# Side-chain changes in a minibinder against a bacterial stress-response A/B barrel protein

The binder covered a mostly helical surface of a bacterial stress-response A/B barrel domain-containing protein, where a patch of nonpolar residues lay between charged side chains.

Target sequence: MVNHIVLWNFNETLTEEQKAEAGRRIKESLEAIKEKAQGVISLEVRVNELASSNKDIALLSSFESVEALNAYQIHPDHVKAGAYIKEVTCNRACFDYESL

Starting binder, 83 residues: SEEEYEEALEKARELLEEAKEKGRFVEIGGRDENGDFIVFYFYANNTVAKVRNDEVEIFEVSQEELDEILEEAVKLAGKDITQ

The predicted pose of the binder on its target:
Amino acid sequence: MVNHIVLWNFNETLTEEQKAEAGRRIKESLEAIKEKAQGVISLEVRVNELASSNKDIALLSSFESVEALNAYQIHPDHVKAGAYIKEVTCNRACFDYESL
Amino acid sequence: SEEEYEEALEKARELLEEAKEKGRFVEIGGRDENGDFIVFYFYANNTVAKVRNDEVEIFEVSQEELDEILEEAVKLAGKDITQ
């Protein structure tokens, strides 16, 4: 099982209303891929709700294999969602790990 | 400036080389002359994706074509080359 964690901040040029809309759109766009891509075990987007976080939005996901993760990342819907994410976010950090 | 472009291009080449070695992708985005935001995705298997205005194109390229597309992407992004 491959666990895929990605963290971002929203661009500082966004208003609070724009950040809220971006969070909803990213969540909807990425979570919808769970139903379309093969080998997705879980896929959840979390928008930060606590002041102690220094990141604004997270993808928490797991896949049956590295091949499933790679297929997810090149999936046309992921590519489309990713372009929007790139436009509205910064400070991307990615942490991948295997579990049994 | 041309110096800044060359530095950004060299950084992008280094990122792409590292990404290919480690099985990652590189994502480079910028605004074109019309204000449209364009993103290029460079995958480890010489597959490239381009997104403009929610239109997705995915294609396989030769190494020479890859180098040309990378140059185009860097011109759009300027100094903002990040993974």

Strand residues V39, Y41, A49, V51 and V56 of the binder covered the patch formed by target V79, G82 and A83. Target Q73, I74 and P76 lay to one side, and target R25, K80, K86 and E87 supplied the charges. All structures, and the direction of every shift in binding, came from computation and were not checked by experiment. Each mutant was built on the incumbent, the best design up to that point, and compared with it.

1. K20R altered a lysine in the binder's first helix that had no stable contact with the target. The predicted effect was negative, and K20 was kept. The arginine also made no lasting contact, so the interface offered no explanation.

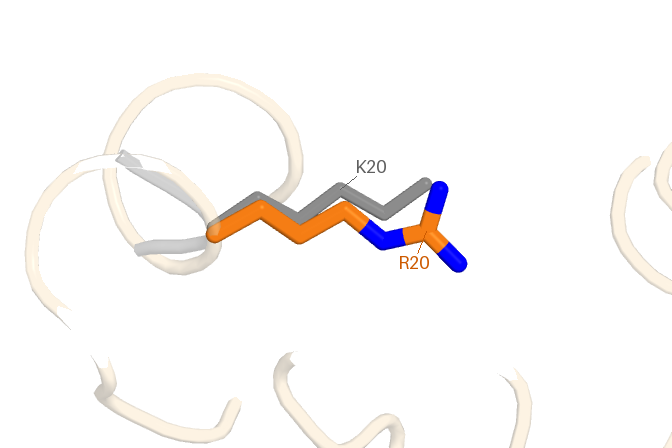
Binder change K20R, with the old side chain gray and the new one orange; target residues, blue in close-ups, are too distant to appear here. Here and below, any dashes link polar atoms that lie close in one sampled model; the description keeps to bonds found in a majority of the models.

2. F42L replaced a phenylalanine in the binder's second strand that did not engage the target. The change was expected to reduce affinity sharply and was discarded. The mutant could not be placed reliably on the target. Because side chains alternate sides along a strand, F42 may have faced the binder's core and supported the sheet presenting Y41 and Y43.

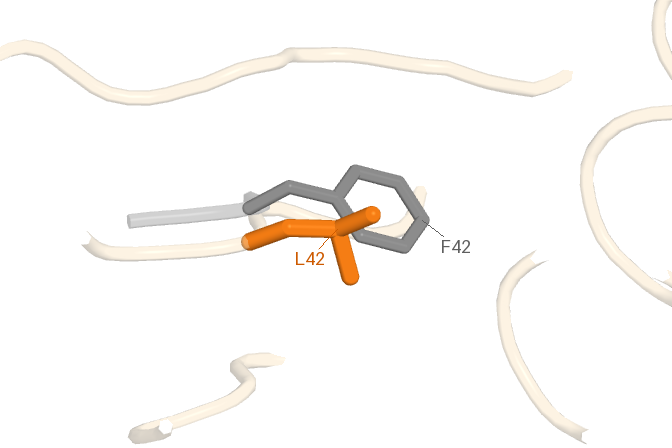
Binder change F42L, with no target residue near enough to draw.

3. A77V enlarged a binder loop residue that lacked any persistent target contact. The predicted effect was positive, and this mutant became the incumbent. V77 did not engage the target either, but binder D80 now lay against target K86 and formed a salt bridge with it. The valine may have settled the loop in a position that allowed this pairing.

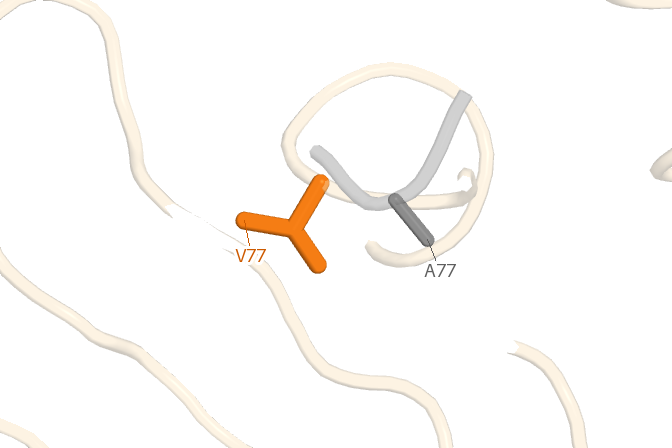
Binder change A77V, with no target residue near enough to draw.

4. F25P/D54G/D80E changed three binder loop residues. F25 had rested on target Q73, D54 had paired with target R25 and touched target K80, and D80 had paired with target K86. The predicted effect was strongly negative, and the incumbent stood. P25 and E80 held no steady contacts, and G54 only grazed target K80. Binder Y41 and Y43 also lost their packing against target G82 and Q73, respectively. Proline and glycine may have disturbed the loops, but no single change could be blamed.

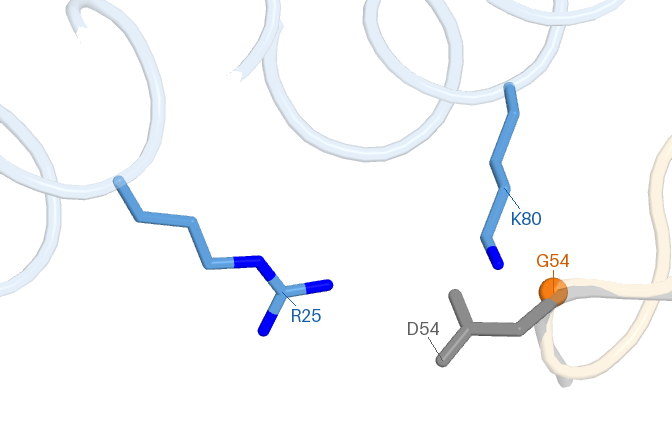
Binder change D54G beside target R25 and K80.

5. Y43L replaced a second-strand tyrosine that lay against target Q73 and I74 and hydrogen-bonded to the Q73 backbone. It was expected to reduce affinity and was not kept. Leucine retained only the contact with I74, while binder T47 lost its own contact with that residue. The shorter side chain, lacking a hydroxyl, probably could not bridge both target residues.

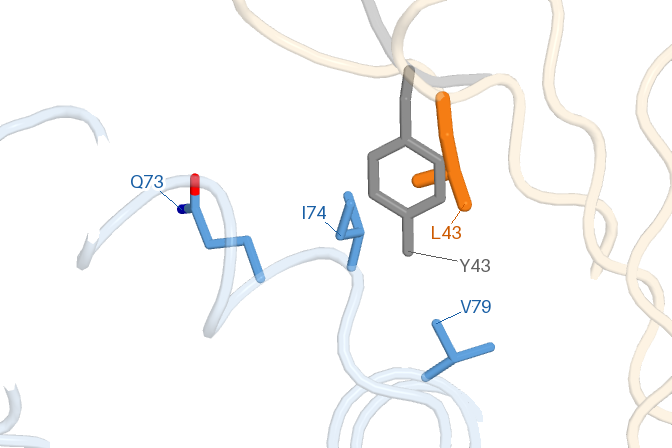
Binder change Y43L with target Q73, I74 and V79.

6. Y43K put lysine in place of the same tyrosine over target Q73 and I74. The predicted effect was negative, so Y43 remained. Lysine hydrogen-bonded to Q73 but did not cover I74, and binder F25 lost contact with Q73. Together with the leucine result, this suggested that the site preferred nonpolar packing and a polar contact combined, as tyrosine provided.

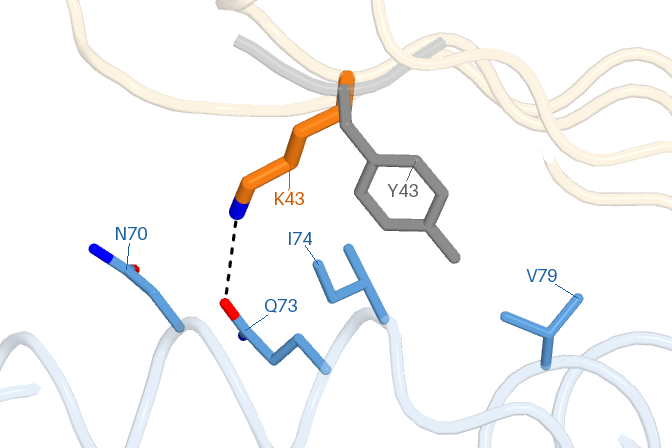
Binder change Y43K with target N70, Q73, I74 and V79.

7. D54N neutralized the binder loop aspartate that formed a salt bridge with target R25 and leaned on target K80. Predicted affinity was essentially unchanged, and the incumbent was retained. N54 kept the K80 contact without the salt bridge, and binder Y43 stopped packing against target Q73. The ion pair apparently added little, as is common where water competes for charges.

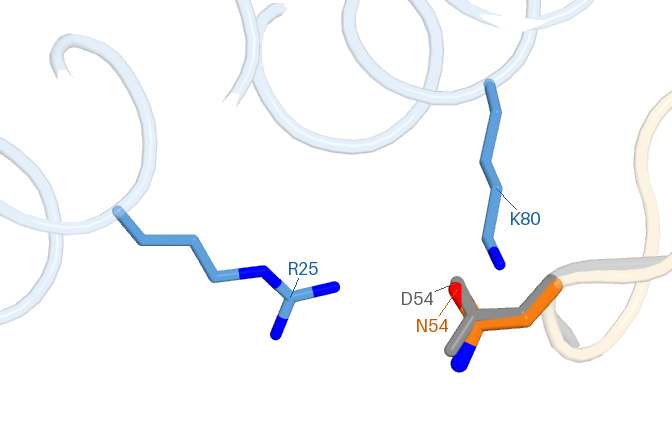
Binder change D54N beside target R25 and K80.

8. F37N exchanged a second-strand ring, which lay across target K86 and E87, for a small amide. The change was expected to reduce affinity and was dropped. N37 reached only E87, and binder T47 lost contact with target I74. The ring had probably been useful for covering the nonpolar stems of the two charged side chains.

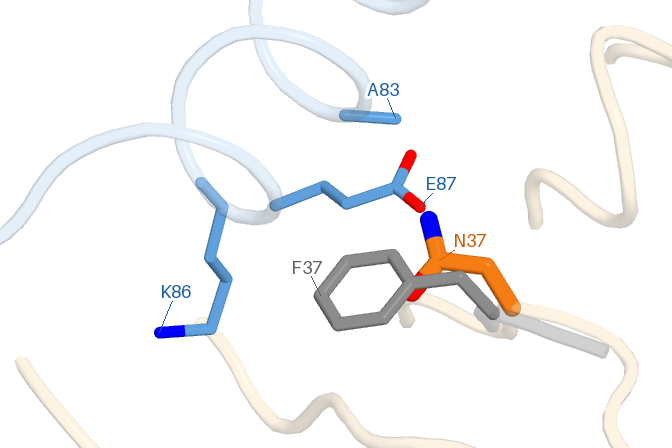
Binder change F37N with target A83, K86 and E87.

9. D54K reversed the charge of the binder residue next to target R25 and K80. Its predicted effect was negative, and D54 stayed. The lysine still touched target K80 but brought a positive charge close to R25, and binder Y43 lost its packing against target Q73. Since neutral asparagine had been tolerated, repulsion was a likelier cause than the missing salt bridge.

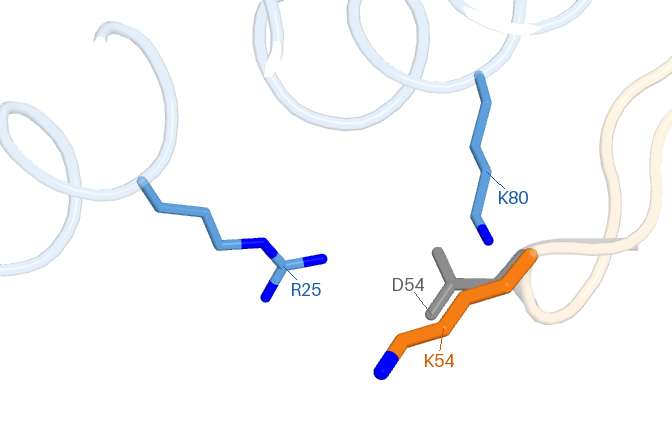
Binder change D54K beside target R25 and K80.

10. E3K/D32L/D54E altered two binder residues without stable target contacts, in the first helix and first strand, and lengthened the acid that met target R25 and K80. The combination was expected to enhance affinity, and all three changes entered the incumbent. E54 preserved the R25 salt bridge and K80 packing, K3 and L32 stayed out of the interface, and binder Y43 lost its packing against target Q73. These contacts neither explained the gain nor assigned it to one change.

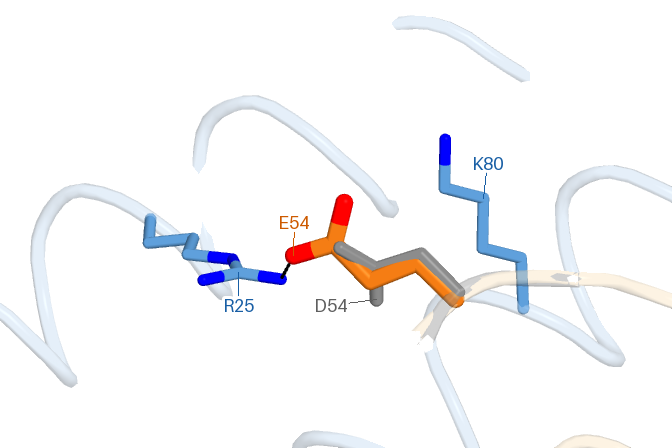
Binder change D54E beside target R25 and K80.

11. Y41F/Y43F/E54G removed two hydroxyls and an acidic side chain from the binder. Y41 had touched target V79 and G82 and hydrogen-bonded to the backbone of G82 and A83; Y43 had engaged target Q73 and I74, and E54 target R25 and K80. The predicted effect was strongly negative, and the set was rejected. The binder shifted, placing F41 on target Q73, I74 and V79 and F43 on target N70 and I74, while G54 just brushed target P76. Binder E27, F37 and V39 lost their packing against target K86, E87 and A83, respectively. The displacement probably caused the loss, but could not be traced to one change.

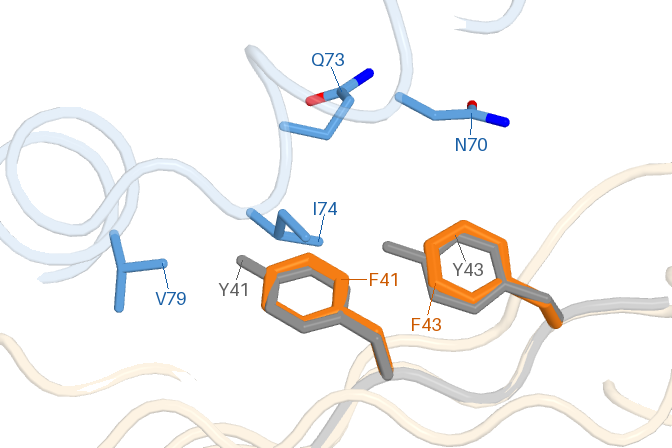
Binder changes Y41F and Y43F, with the old binder overlaid on the new pose, near target N70, Q73, I74 and V79.

12. E27Q/V39Y/T82W changed three binder residues around target K86. E27 had formed a salt bridge with it, T82 had hydrogen-bonded to it, and V39 had sat against it and target A83. A large reduction in affinity was expected, and the incumbent was unchanged. Q27 lost contact, W82 touched K86 without a hydrogen bond, and Y39 kept the valine's partners. Binder F37 left K86, and a hydrogen bond from binder Y41 moved from the backbone of target G82 to that of V79. Lost polar contacts and added bulk could both have contributed.

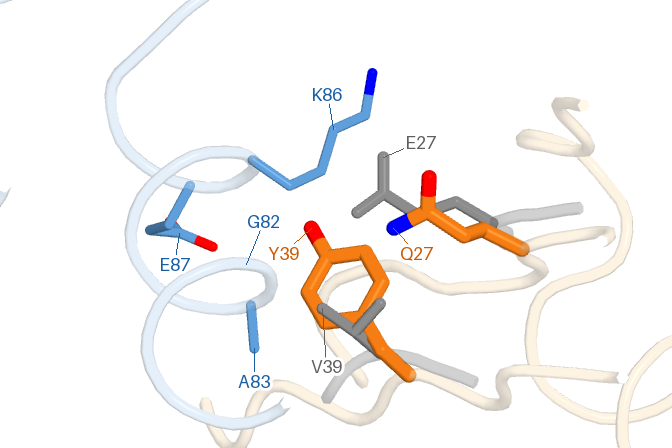
Binder changes V39Y and E27Q with target G82, A83, K86 and E87.

13. Y41F removed the hydroxyl from the binder tyrosine that covered target V79 and G82 and bonded to the backbone of G82 and A83. The predicted effect was positive, and the change was carried forward. F41 gave up the hydrogen bonds and packed against V79, G82 and A83. This nonpolar patch probably suited a plain ring better than a hydroxyl that had to shed water. Y41F alone therefore did not account for the loss in mutant 11.

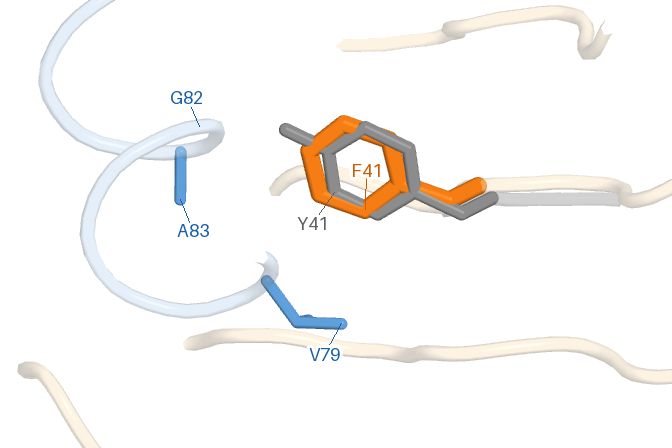
Binder change Y41F over target V79, G82 and A83.

14. T82N replaced the binder loop threonine that hydrogen-bonded to target K86. The predicted effect was about neutral, and T82 was kept. Asparagine maintained that bond, and the backbone of binder Q83 gained one to target R92, but binder E27 lost its salt bridge with K86. The gain and loss may have cancelled.

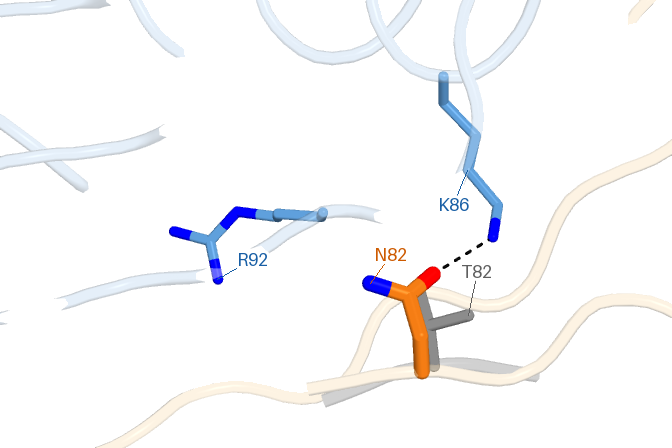
Binder change T82N with target K86 and R92.

15. V39Y enlarged the second-strand valine seated against target A83 and K86. It was expected to reduce affinity greatly and was not adopted. Y39 touched only K86, binder E27 and F37 no longer packed against that lysine, and binder F41 lost target G82. Tyrosine seemed to crowd its neighbors, which may also have contributed in mutant 12.

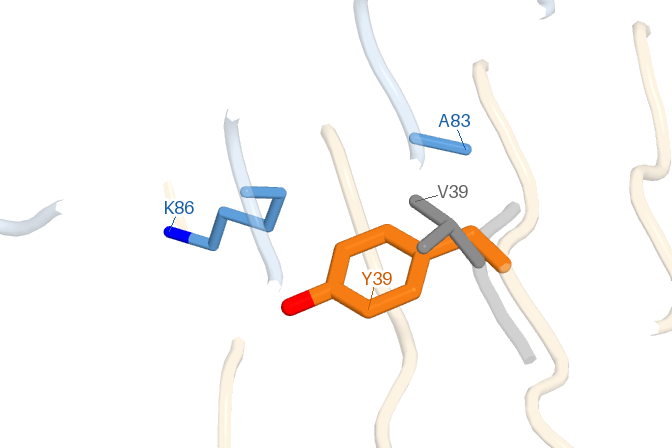
Binder change V39Y with target A83 and K86.

16. E54D shortened the binder glutamate, which in the incumbent formed salt bridges with target R25 and K80. Affinity was expected to stay about the same, and E54 remained. Aspartate kept the R25 bridge and touched K80 without pairing with it. Acid length seemed to matter little, hinting that the gain in mutant 10 came from E3K, D32L or both, although the background had since changed.

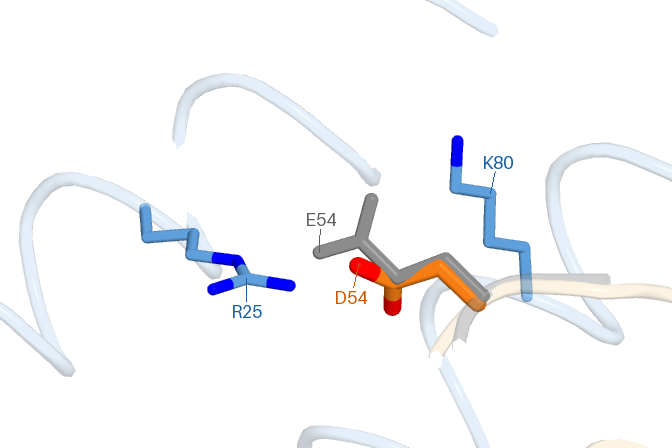
Binder change E54D beside target R25 and K80.

The best design overall carried E3K/D32L/Y41F/D54E/A77V. It was predicted to bind far better than the starting binder, and its interface was modelled with confidence.

Final binder: SEKEYEEALEKARELLEEAKEKGRFVEIGGRLENGDFIVFFFYANNTVAKVRNEEVEIFEVSQEELDEILEEAVKLVGKDITQ

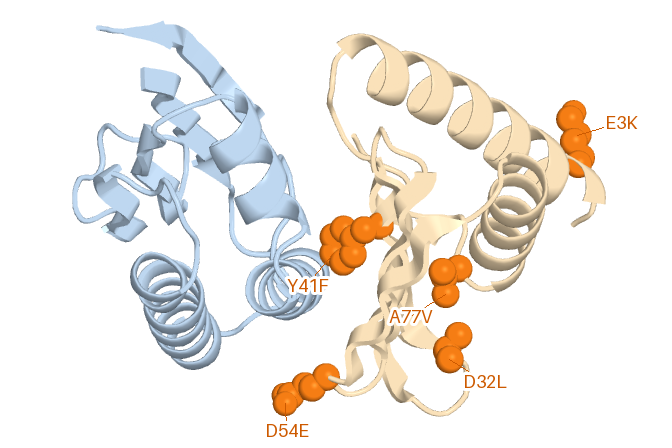
The final complex, with the target pale blue, the binder pale orange and side chains that differ from the start as orange spheres.

The predictions favored a nonpolar sheet face over target V79, G82 and A83, with phenylalanine at binder position 41 and a compact valine at 39. Binder A49, V51, V56 and I58 completed this face but were never varied. Aromatic residues were preferred on its flanks: tyrosine at 43 for target Q73 and I74, and phenylalanine at 37 for target K86 and E87. At the rim, binder E27, D80 and T82 gave target K86 polar partners, binder R31 paired with target E87, and binder position 54 accepted either acid or asparagine.

The predictions disfavored, on the binder, a positive charge at 54, a bulky ring at 39, leucine or lysine at 43, and asparagine at 37. Both mutants with glycine at 54 fared very poorly, though each carried other changes. Binder positions without direct target contact also mattered, with F42, K20 and V77 each preferred to the alternative examined.